# Substitutions in a nanobody designed against a cupin domain protein

Target, a Cupin_2 domain-containing protein from Hyphomicrobiales: MPQFGRDDPSYDIADLRDYDLPPEAPALAQGLFRFNGINLRHCVIENGATDWLRHVDSDALFQVLDGELLVDLRLPDDAGIRNIVVKAGQVISIHAGVEHRTYSHGRAVLLVMDALAA

Starting nanobody (VHH): QVQLVESGGGLVQPGGSLRLSCAASGSNFSSKIMGWYRQAPGKQRELVAHIFSDGQPIYADSVKGRFTISRDNAKNTVYLQMNSLKPEDTAVYYCNERDPSAYGYGYGGGGGSGSWGQGTQVTVSS

Here is the predicted structure of the unmutated complex.
């Protein structure tokens, strides 16, 4: 769902600036548009979290625009849980089938991408 | 409809301990992220702790090392053990329940705010 440019079918444009979360919401994701089968979402998180998720048919990509995102991966072959900090200016691609969860201590602004069915 | 009922609040001296409980009904508790938030007078509600479905916790910096969140999926109950209480811990404490949806950041609607209890008062004072 693009937020801008709906009157011109030639392009989609979206604002990736920070925005206020509703009261008591630790995170909000807004769908931007779909690009070559890739969903783009703009997310703001403040002490928010997902729980363990896995996408068998899609990679998941998290670009940190501001703040830090914490990512836990469940590694194959009983290698345990890998704890990763993704800082502003960094991007992480989590490969299809890898179980992961994401969370923050404090505020982070993200662009999130995947190829899940719309 | 989800119902969350907090209990265990009260008046305690600085350095004391309290254990809060939150009983959940009307939801698939074992698959949810559970949390405790608190709201002091004149302030916005703030996170105290979350606990993932597998029991892994996340704490706000201000309570880390002093508070312990835990859950009992068989009883549909989440707990907050509060030790070394300080006057700044005085607040109404609220239980929260959220879906673990993909990317979890409110994707697909109101998942980011979840369901809330009515709150239990904790007062830390001499």
């Amino acid at each position: 769902m693009p937020q801008f440019g709906r009157d011109d079918p030639s392009y989609d444009i979206a604002d990736l600036r920070d925005y206020d979360l509703p009261p008591e919401a630790p995170a909000l994701a807004q769908g931007l548009f779909r690009f070559n089968g890739i969903n783009l979402r703009h997310c703001v998180i403040e002490n928010g979290a997902t729980d363990w998720l896995r996408h068998v048919d899609s990679d998941a990509l998290f670009q940190v625009l501001d703040g830090e995102l914490l990512v836990d991966l469940r590694l194959p072959d009983d290698a345990g849980i890998r704890n990763i900090v993704v800082k502003a200016g960094q991007v992480i691609s989590i490969h299809a089938g890898v179980e992961h969860r994401t969370y923050s201590h404090g505020r982070a602004v993200l662009l999130v991408m995947d190829a899940l069915a719309a | 409809q989800v119902q969350l009922v907090e209990s265990g609040g009260g008046l305690v001296q600085p350095g004391g301990s309290l254990r809060l409980s939150c009983a959940a009904s009307g939801s698939n508790f074992s698959s949810k992220i559970m949390g405790w938030y608190r709201q002091a007078p004149g302030k916005q509600r703030e996170l105290v702790a979350h606990i993932f479905s597998d029991g892994q916790p996340i704490y706000a910096d201000s309570v880390k090392g002093r508070f312990t969140i835990s859950r009992d999926n068989a009883k549909n109950t989440v707990y907050l053990q509060m030790n070394s209480l300080k006057p700044e811990d005085t607040a109404v404490y609220y239980c929260n329940e959220r879906d673990p949806s993909a990317y979890g950041y409110g994707y697909g609607g109101g998942g980011g705010s979840g369901s809330w209890g009515q709150g239990t008062q904790v007062t830390v004072s001499s």

The site centred on the target's Asn47–His55 loop and the neighbouring strand bearing Arg101 and Tyr103. The nanobody initially met it with all three complementarity-determining regions (CDRs) and some framework residues. Numbering is sequential along each chain, not by an antibody scheme.

All structures and changes in binding were computed, and none was checked by experiment. Each step modified the parent sequence, meaning the best design up to that point.

## Step 1: H50Y/G104D

Binder His50 in CDR2 grazed target Asn47, Gly48 and Ala49, while Gly104 in CDR3 had no stable contact. The variant was a far better predicted binder and became the parent sequence.

Tyr50 packed against target Ala49, and Asp104 lay just within reach of target Arg41 and Thr50. Binder Arg98 gained a hydrogen bond to the target Asn47 backbone, while binder Phe52 lost contact with target Thr50. The larger ring may have fitted the loop better, and the aspartate may have complemented Arg41, but their contributions could not be separated.

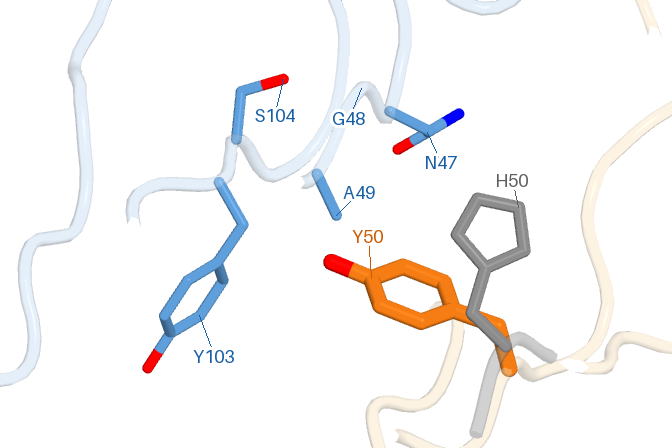
H50Y beside target Asn47, Gly48 and Ala49, with the old side chain gray, the new one orange and target residues blue. The close-ups each come from a single predicted structure, whose polar contacts are dashed; the text goes by what most predictions agree on, which may be fewer bonds.

## Step 2: S53T/D54Y

In CDR2, Ser53 hydrogen-bonded to target Asp51 through both backbone and side chain. Binder Asp54 hydrogen-bonded to target Trp52 and formed salt bridges with Arg74 and Arg101. The modelled interaction got much weaker, and the pair was discarded.

No reliable binding mode emerged. Tyrosine cannot neutralize arginine, and the methyl group of threonine may have crowded the bonds to Asp51.

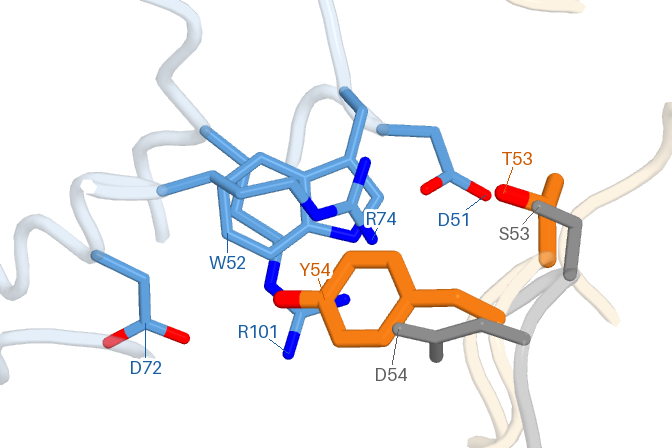
S53T/D54Y overlaid on the parent pose near target Asp51, Trp52, Arg74 and Arg101.

## Step 3: F52V/Y107R

Binder Phe52 in CDR2 rested on target Ala49, Asp51, Arg101 and Tyr103, and Tyr107 in CDR3 brushed target Arg41. This variant underperformed severely in silico and was dropped.

Its position on the target was uncertain. Valine was probably too short to span the phenylalanine's patch, and the new arginine may have been repelled by Arg41.

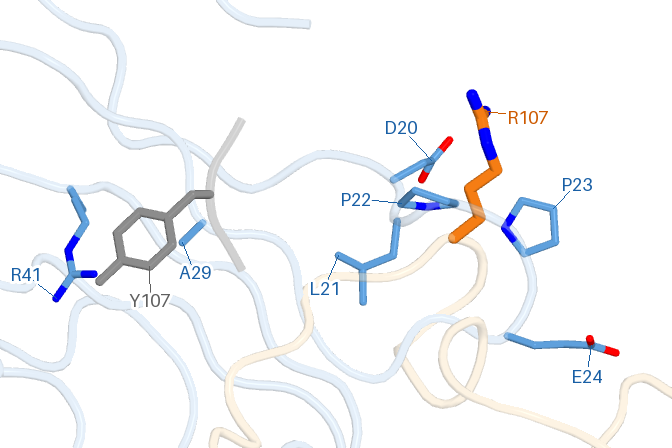
Y107R overlaid on the parent pose near target Glu24, Ala29 and Arg41.

## Step 4: D54G/Y59K

These CDR2 substitutions replaced Asp54, the partner of target Trp52, Arg74 and Arg101, and Tyr59, which skimmed target His105. The design was expected to be a much weaker binder, so the parent sequence stood.

No dependable complex was obtained. Loss of the carboxylate seemed the likelier cause, given the marginal contact made by Tyr59.

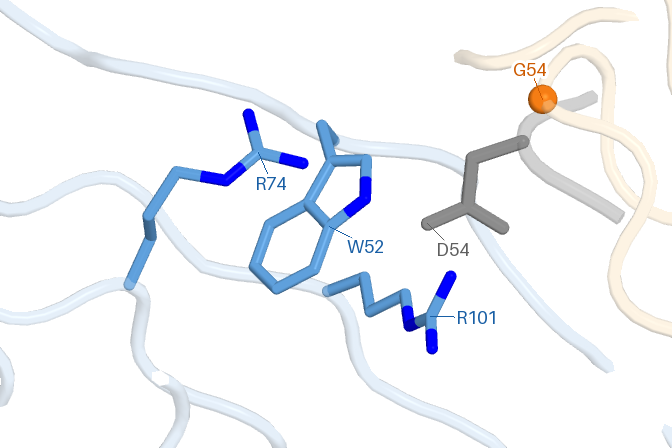
D54G beside target Trp52, Arg74 and Arg101.

## Step 5: P100S/G108N

Neither Pro100 nor Gly108, both in CDR3, contacted the target consistently in the parent sequence. The variant outperformed it in silico, and both substitutions were carried forward.

Ser100 and Asn108 also lacked stable contacts, and binder Gln56 lost a hydrogen bond to target Arg101. The contacts did not explain the gain, although replacing proline and glycine could have altered the loop's preferred shape.

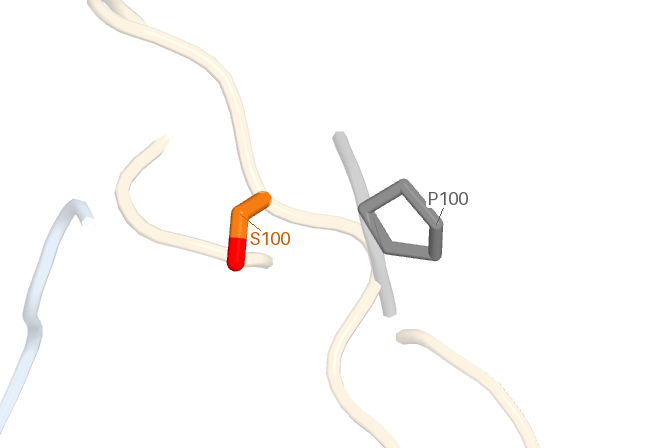
P100S, with no target residue near enough to be drawn.

## Step 6: F52L/Y103F

Binder Phe52 bridged the target's loop and its Arg101/Tyr103 strand, whereas the binder's own Tyr103, in CDR3, only grazed target Arg41 at this stage. The result was a far poorer predicted binder and was not retained.

It could not be placed with confidence. Leucine preserved hydrophobicity but not the flat ring, which may have spoiled the packing; the hydroxyl lost at position 103 could also have mattered.

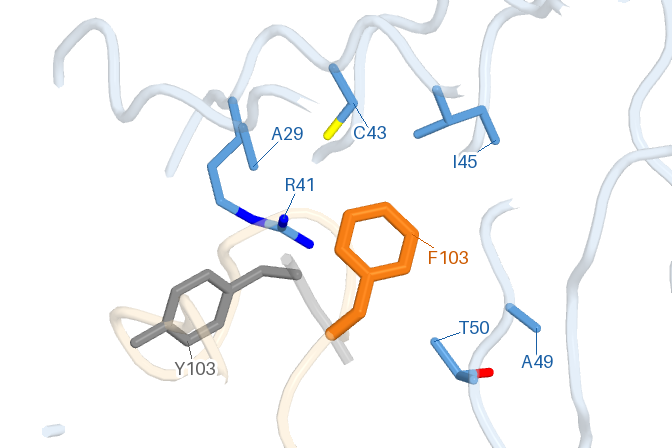
Y103F overlaid on the parent pose near target Arg41, Cys43, Ile45 and Thr50.

## Step 7: F52L/R98Q

Here binder Phe52, on target Ala49, Asp51, Arg101 and Tyr103, was replaced together with CDR3 Arg98, a hydrogen-bond donor to the target Asn47 backbone. The modelled interaction weakened sharply, leaving the parent sequence unchanged.

The binding mode was again unresolved. Leucine's recurrence pointed to position 52, though the shorter glutamine might also have failed to reach Asn47.

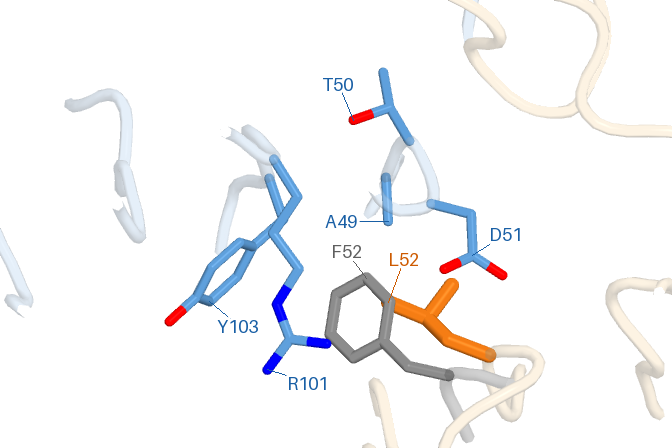
F52L beside target Ala49, Asp51, Arg101 and Tyr103.

## Step 8: Q56M/A102G

Gln56 in CDR2 lay against target Arg101, and Ala102 in CDR3 lightly touched target Thr50 and Leu53. The variant was expected to be a stronger binder and became the parent sequence.

Met56 packed on both Arg101 and Tyr103 of the target, while Gly102 kept the same faint contacts. Binder Tyr103 gained hydrogen bonds to target His55 and His100 and packed on Ala60, whereas framework Arg45 lost its salt bridge with target Glu24. Methionine's flexible, nonpolar chain probably suited the arginine stem and aromatic ring, and glycine may have let CDR3 settle further into the site. Neither was tested alone.

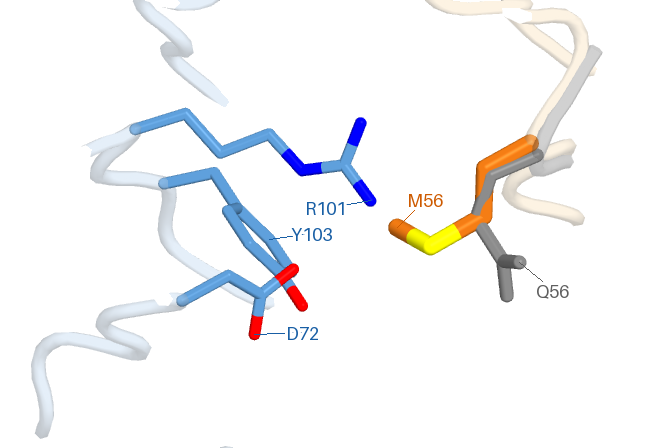
Q56M beside target Asp72, Arg101 and Tyr103.

## Step 9: F52N/D104Q

Binder Phe52 still covered target Ala49, Asp51, Arg101 and Tyr103, while Asp104 in CDR3 now just reached target Ala29. The pair underperformed by a wide margin in silico and was set aside.

No trustworthy pose was found. Small, polar asparagine was presumably a poor substitute for the ring, and the effect of removing the charge at position 104 remained unknown.

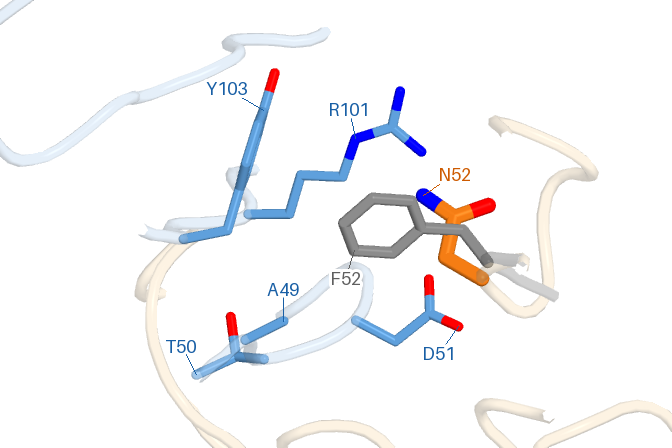
F52N overlaid on the parent pose near target Ala49, Asp51, Arg101 and Tyr103.

## Step 10: F52Y/R98E

This step added a hydroxyl to binder Phe52, between the target's loop and strand, and reversed the charge of Arg98, which bonded to the target Asn47 backbone. A much weaker binder was expected, and the parent sequence was kept.

The complex was poorly defined. Glutamate cannot donate arginine's hydrogen bond, and the hydroxyl may have lacked room, so either substitution could have been responsible.

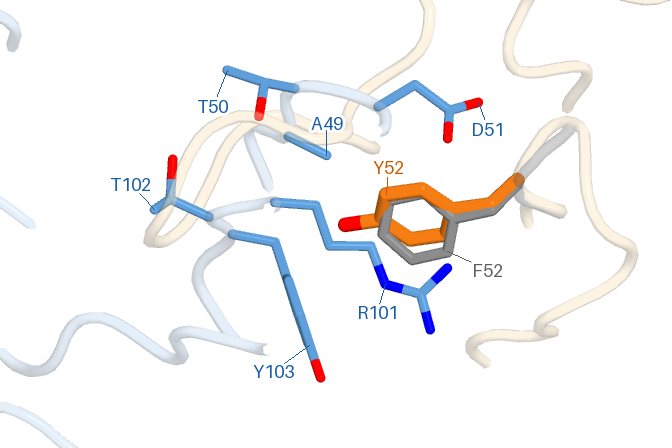
F52Y overlaid on the parent pose near target Ala49, Arg101, Thr102 and Tyr103.

## Step 11: D54E/G110M

Binder Asp54 engaged target Trp52 and Arg101, while Gly110 in CDR3 had no lasting contact. The variant was a poorer predicted binder and was not adopted.

Glu54 kept the Arg101 salt bridge but lost the Trp52 hydrogen bond and approached the like charge of target Asp51. Met110 found no partner, and binder Ser100 gained packing on Asp51. The retained charge probably limited the loss, while the extra methylene misplaced the carboxylate.

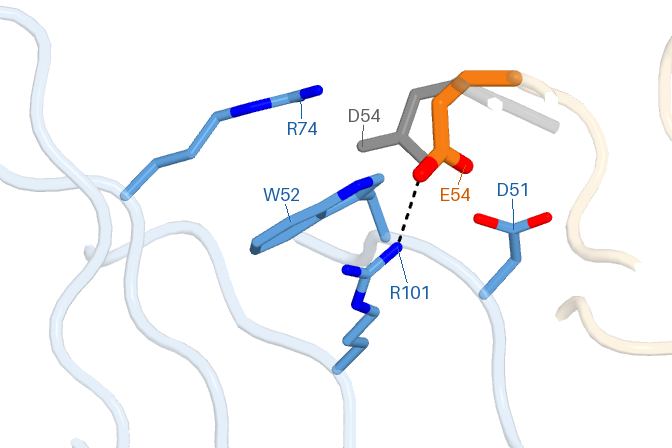
D54E beside target Asp51, Trp52, Arg74 and Arg101.

## Step 12: D54L/Y105F

Binder Asp54 bonded to target Trp52 and Arg101. Tyr105 in CDR3 nestled among target Cys43, Ile45, Gly48, Ala49, Thr50, Thr102 and Leu110, hydrogen-bonding to Thr102. The modelled interaction became far weaker, and neither substitution was kept.

No convincing arrangement remained. Both substitutions removed hydrogen-bonding groups, but the other results at position 54 suggested that leucine alone might have caused the loss.

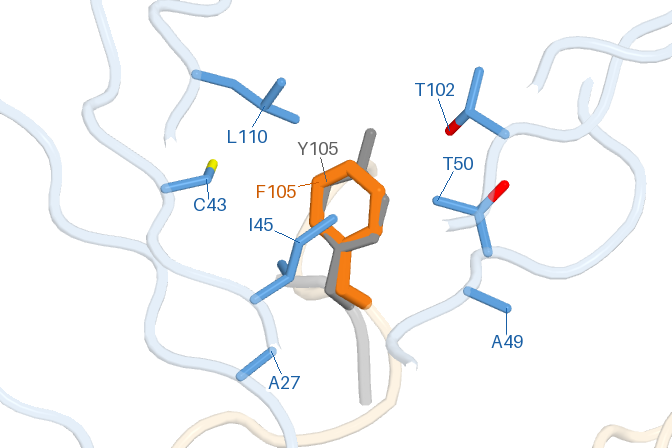
Y105F beside target Cys43, Ile45, Thr102 and Leu110.

## Step 13: D54H/G111R

Binder Asp54, paired with target Trp52 and Arg101, was exchanged along with Gly111, a CDR3 residue without regular contacts. The design markedly underperformed in silico and was abandoned.

Its orientation could not be established. Histidine can hydrogen-bond but lacks the negative charge that probably anchored this position to Arg101.

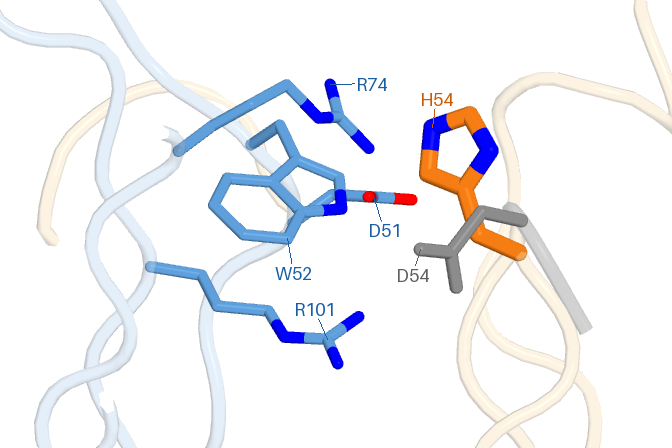
D54H beside target Asp51, Trp52, Arg74 and Arg101.

## Step 14: F52H/G109Q

Binder Phe52 packed across target Ala49, Asp51, Arg101 and Tyr103; Gly109 in CDR3 made no persistent contact. This was a much poorer predicted binder, and the parent sequence remained.

His52 touched target Asp51 and hydrogen-bonded to the Thr50 backbone but lost the other contacts. Gln109 stayed unengaged, and binder Arg45 regained its salt bridge with target Glu24. The new polar bonds apparently could not replace packing against the strand.

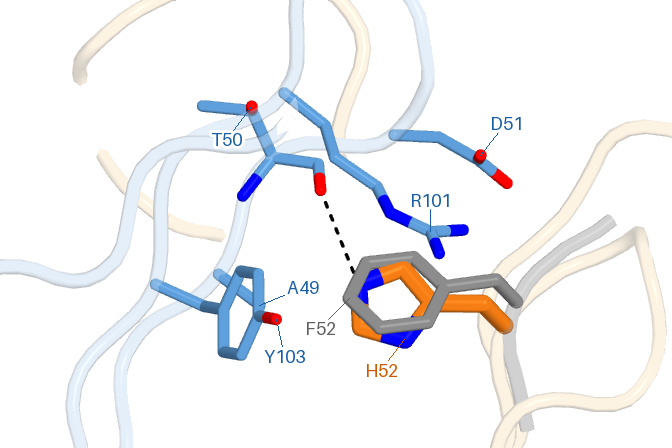
F52H beside target Ala49, Thr50, Asp51, Arg101 and Tyr103.

## Step 15: S31R/I58V

Ser31 in CDR1 grazed target Asp51, and Ile58 in CDR2 packed on target Tyr103 and His105. The modelled interaction got weaker, so the pair was not carried forward.

Arg31 formed no salt bridge with Asp51, and Val58 retained only slight contact with His105. Shortening the isoleucine probably left the target's rings less well covered.

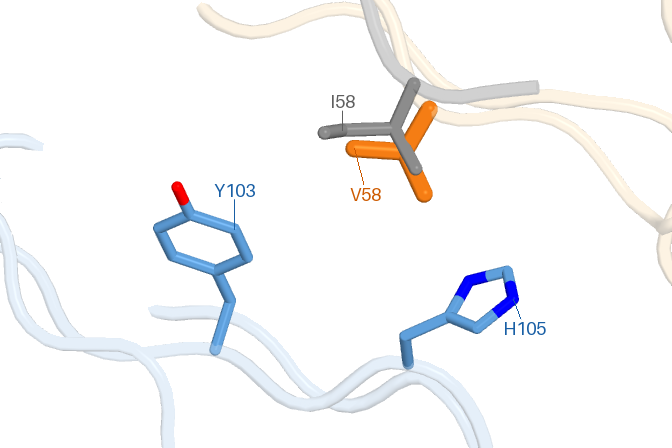
I58V beside target Tyr103 and His105.

## Step 16: F52H/S53H

Adjacent binder residues were replaced: Phe52, which spanned the target's loop and strand, and Ser53, which hydrogen-bonded to target Asp51. The variant was expected to be a far weaker binder and was discarded.

His52 contacted only target Ala49–Asp51, bonding to the Ala49 backbone. His53 hydrogen-bonded to Asp51 without the former backbone bond. Binder Ile33 lost target Ala49 and Asp51, and binder Leu47 lost Asn47, while framework Tyr37, Arg45 and Glu46 gained contacts at target Pro23 or Glu24. The histidines seemed to loosen the central interface.

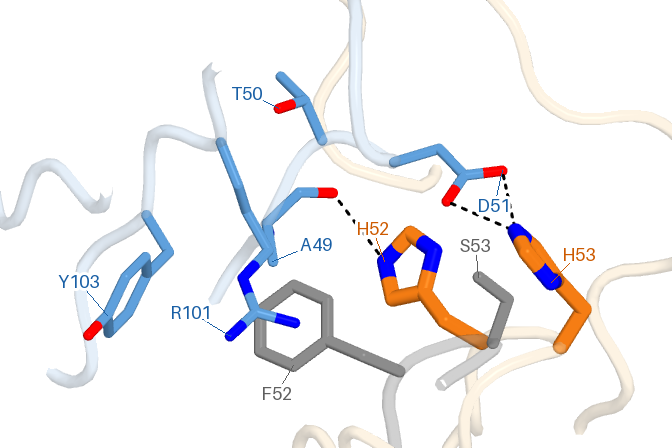
F52H/S53H beside target Ala49, Asp51, Arg101 and Tyr103.

## Step 17: F52M/D104S

Binder Phe52 lay on target Ala49, Asp51, Arg101 and Tyr103, and Asp104 brushed target Ala29. The variant underperformed heavily in silico and did not replace the parent sequence.

The pose shifted, with Met52 retaining only target Ala49 and Tyr103, and Ser104 grazing target Arg41. Binder Tyr103 left target Leu53, His55 and Ala60 for Ile45 and Thr50. A flexible chain may have positioned the nanobody less well than a rigid ring, although D104S could have contributed.

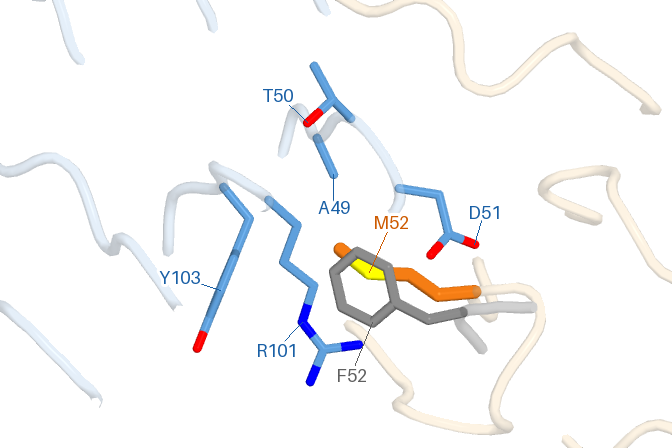
F52M beside target Ala49, Asp51, Arg101 and Tyr103.

## Final design

The best design came from step 8 and carried H50Y/Q56M/P100S/A102G/G104D/G108N. It was a far better predicted binder than the starting nanobody, with a confidently modelled interface.

Final sequence: QVQLVESGGGLVQPGGSLRLSCAASGSNFSSKIMGWYRQAPGKQRELVAYIFSDGMPIYADSVKGRFTISRDNAKNTVYLQMNSLKPEDTAVYYCNERDSSGYDYGYNGGGGSGSWGQGTQVTVSS

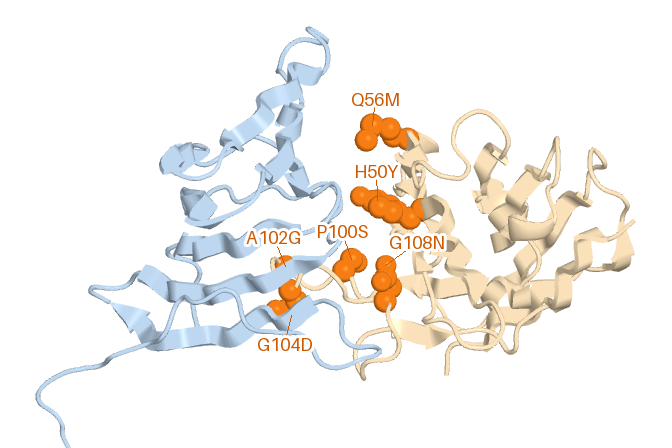
The final complex, with the target pale blue, the binder pale orange and side chains differing from the start as orange spheres.

## What the predictions favored at this site

The predictions favored a closely fitted CDR2. Binder Phe52 joined the target's loop to Arg101 and Tyr103, Ser53 bonded to target Asp51, and the short, acidic Asp54 engaged target Trp52 and Arg101. Around them, Tyr50, Met56, Ile58 and CDR1 Ile33 supplied largely nonpolar packing.

In CDR3, the preferred design used tyrosines for both packing and hydrogen bonding. Binder Tyr103 lay against target Leu53, Ala60, Phe62 and Val112 and bonded to His55 and His100, while binder Tyr105 sat among target Cys43, Ile45 and Leu110 and bonded to Thr102. Binder Arg98 held the target Asn47 backbone, and binder Tyr107 covered target Ala25 and Ala27.

The predictions argued most consistently against replacing Phe52 and against neutralizing or lengthening Asp54. More tentatively, they disfavored enlarging Ser53, shortening Ile58, or removing Arg98 or the hydroxyls of binder Tyr103 and Tyr105. Peripheral contacts with target Glu24 did not compensate for lost central packing. Because all substitutions were made in pairs, each preference for a single residue remained an inference.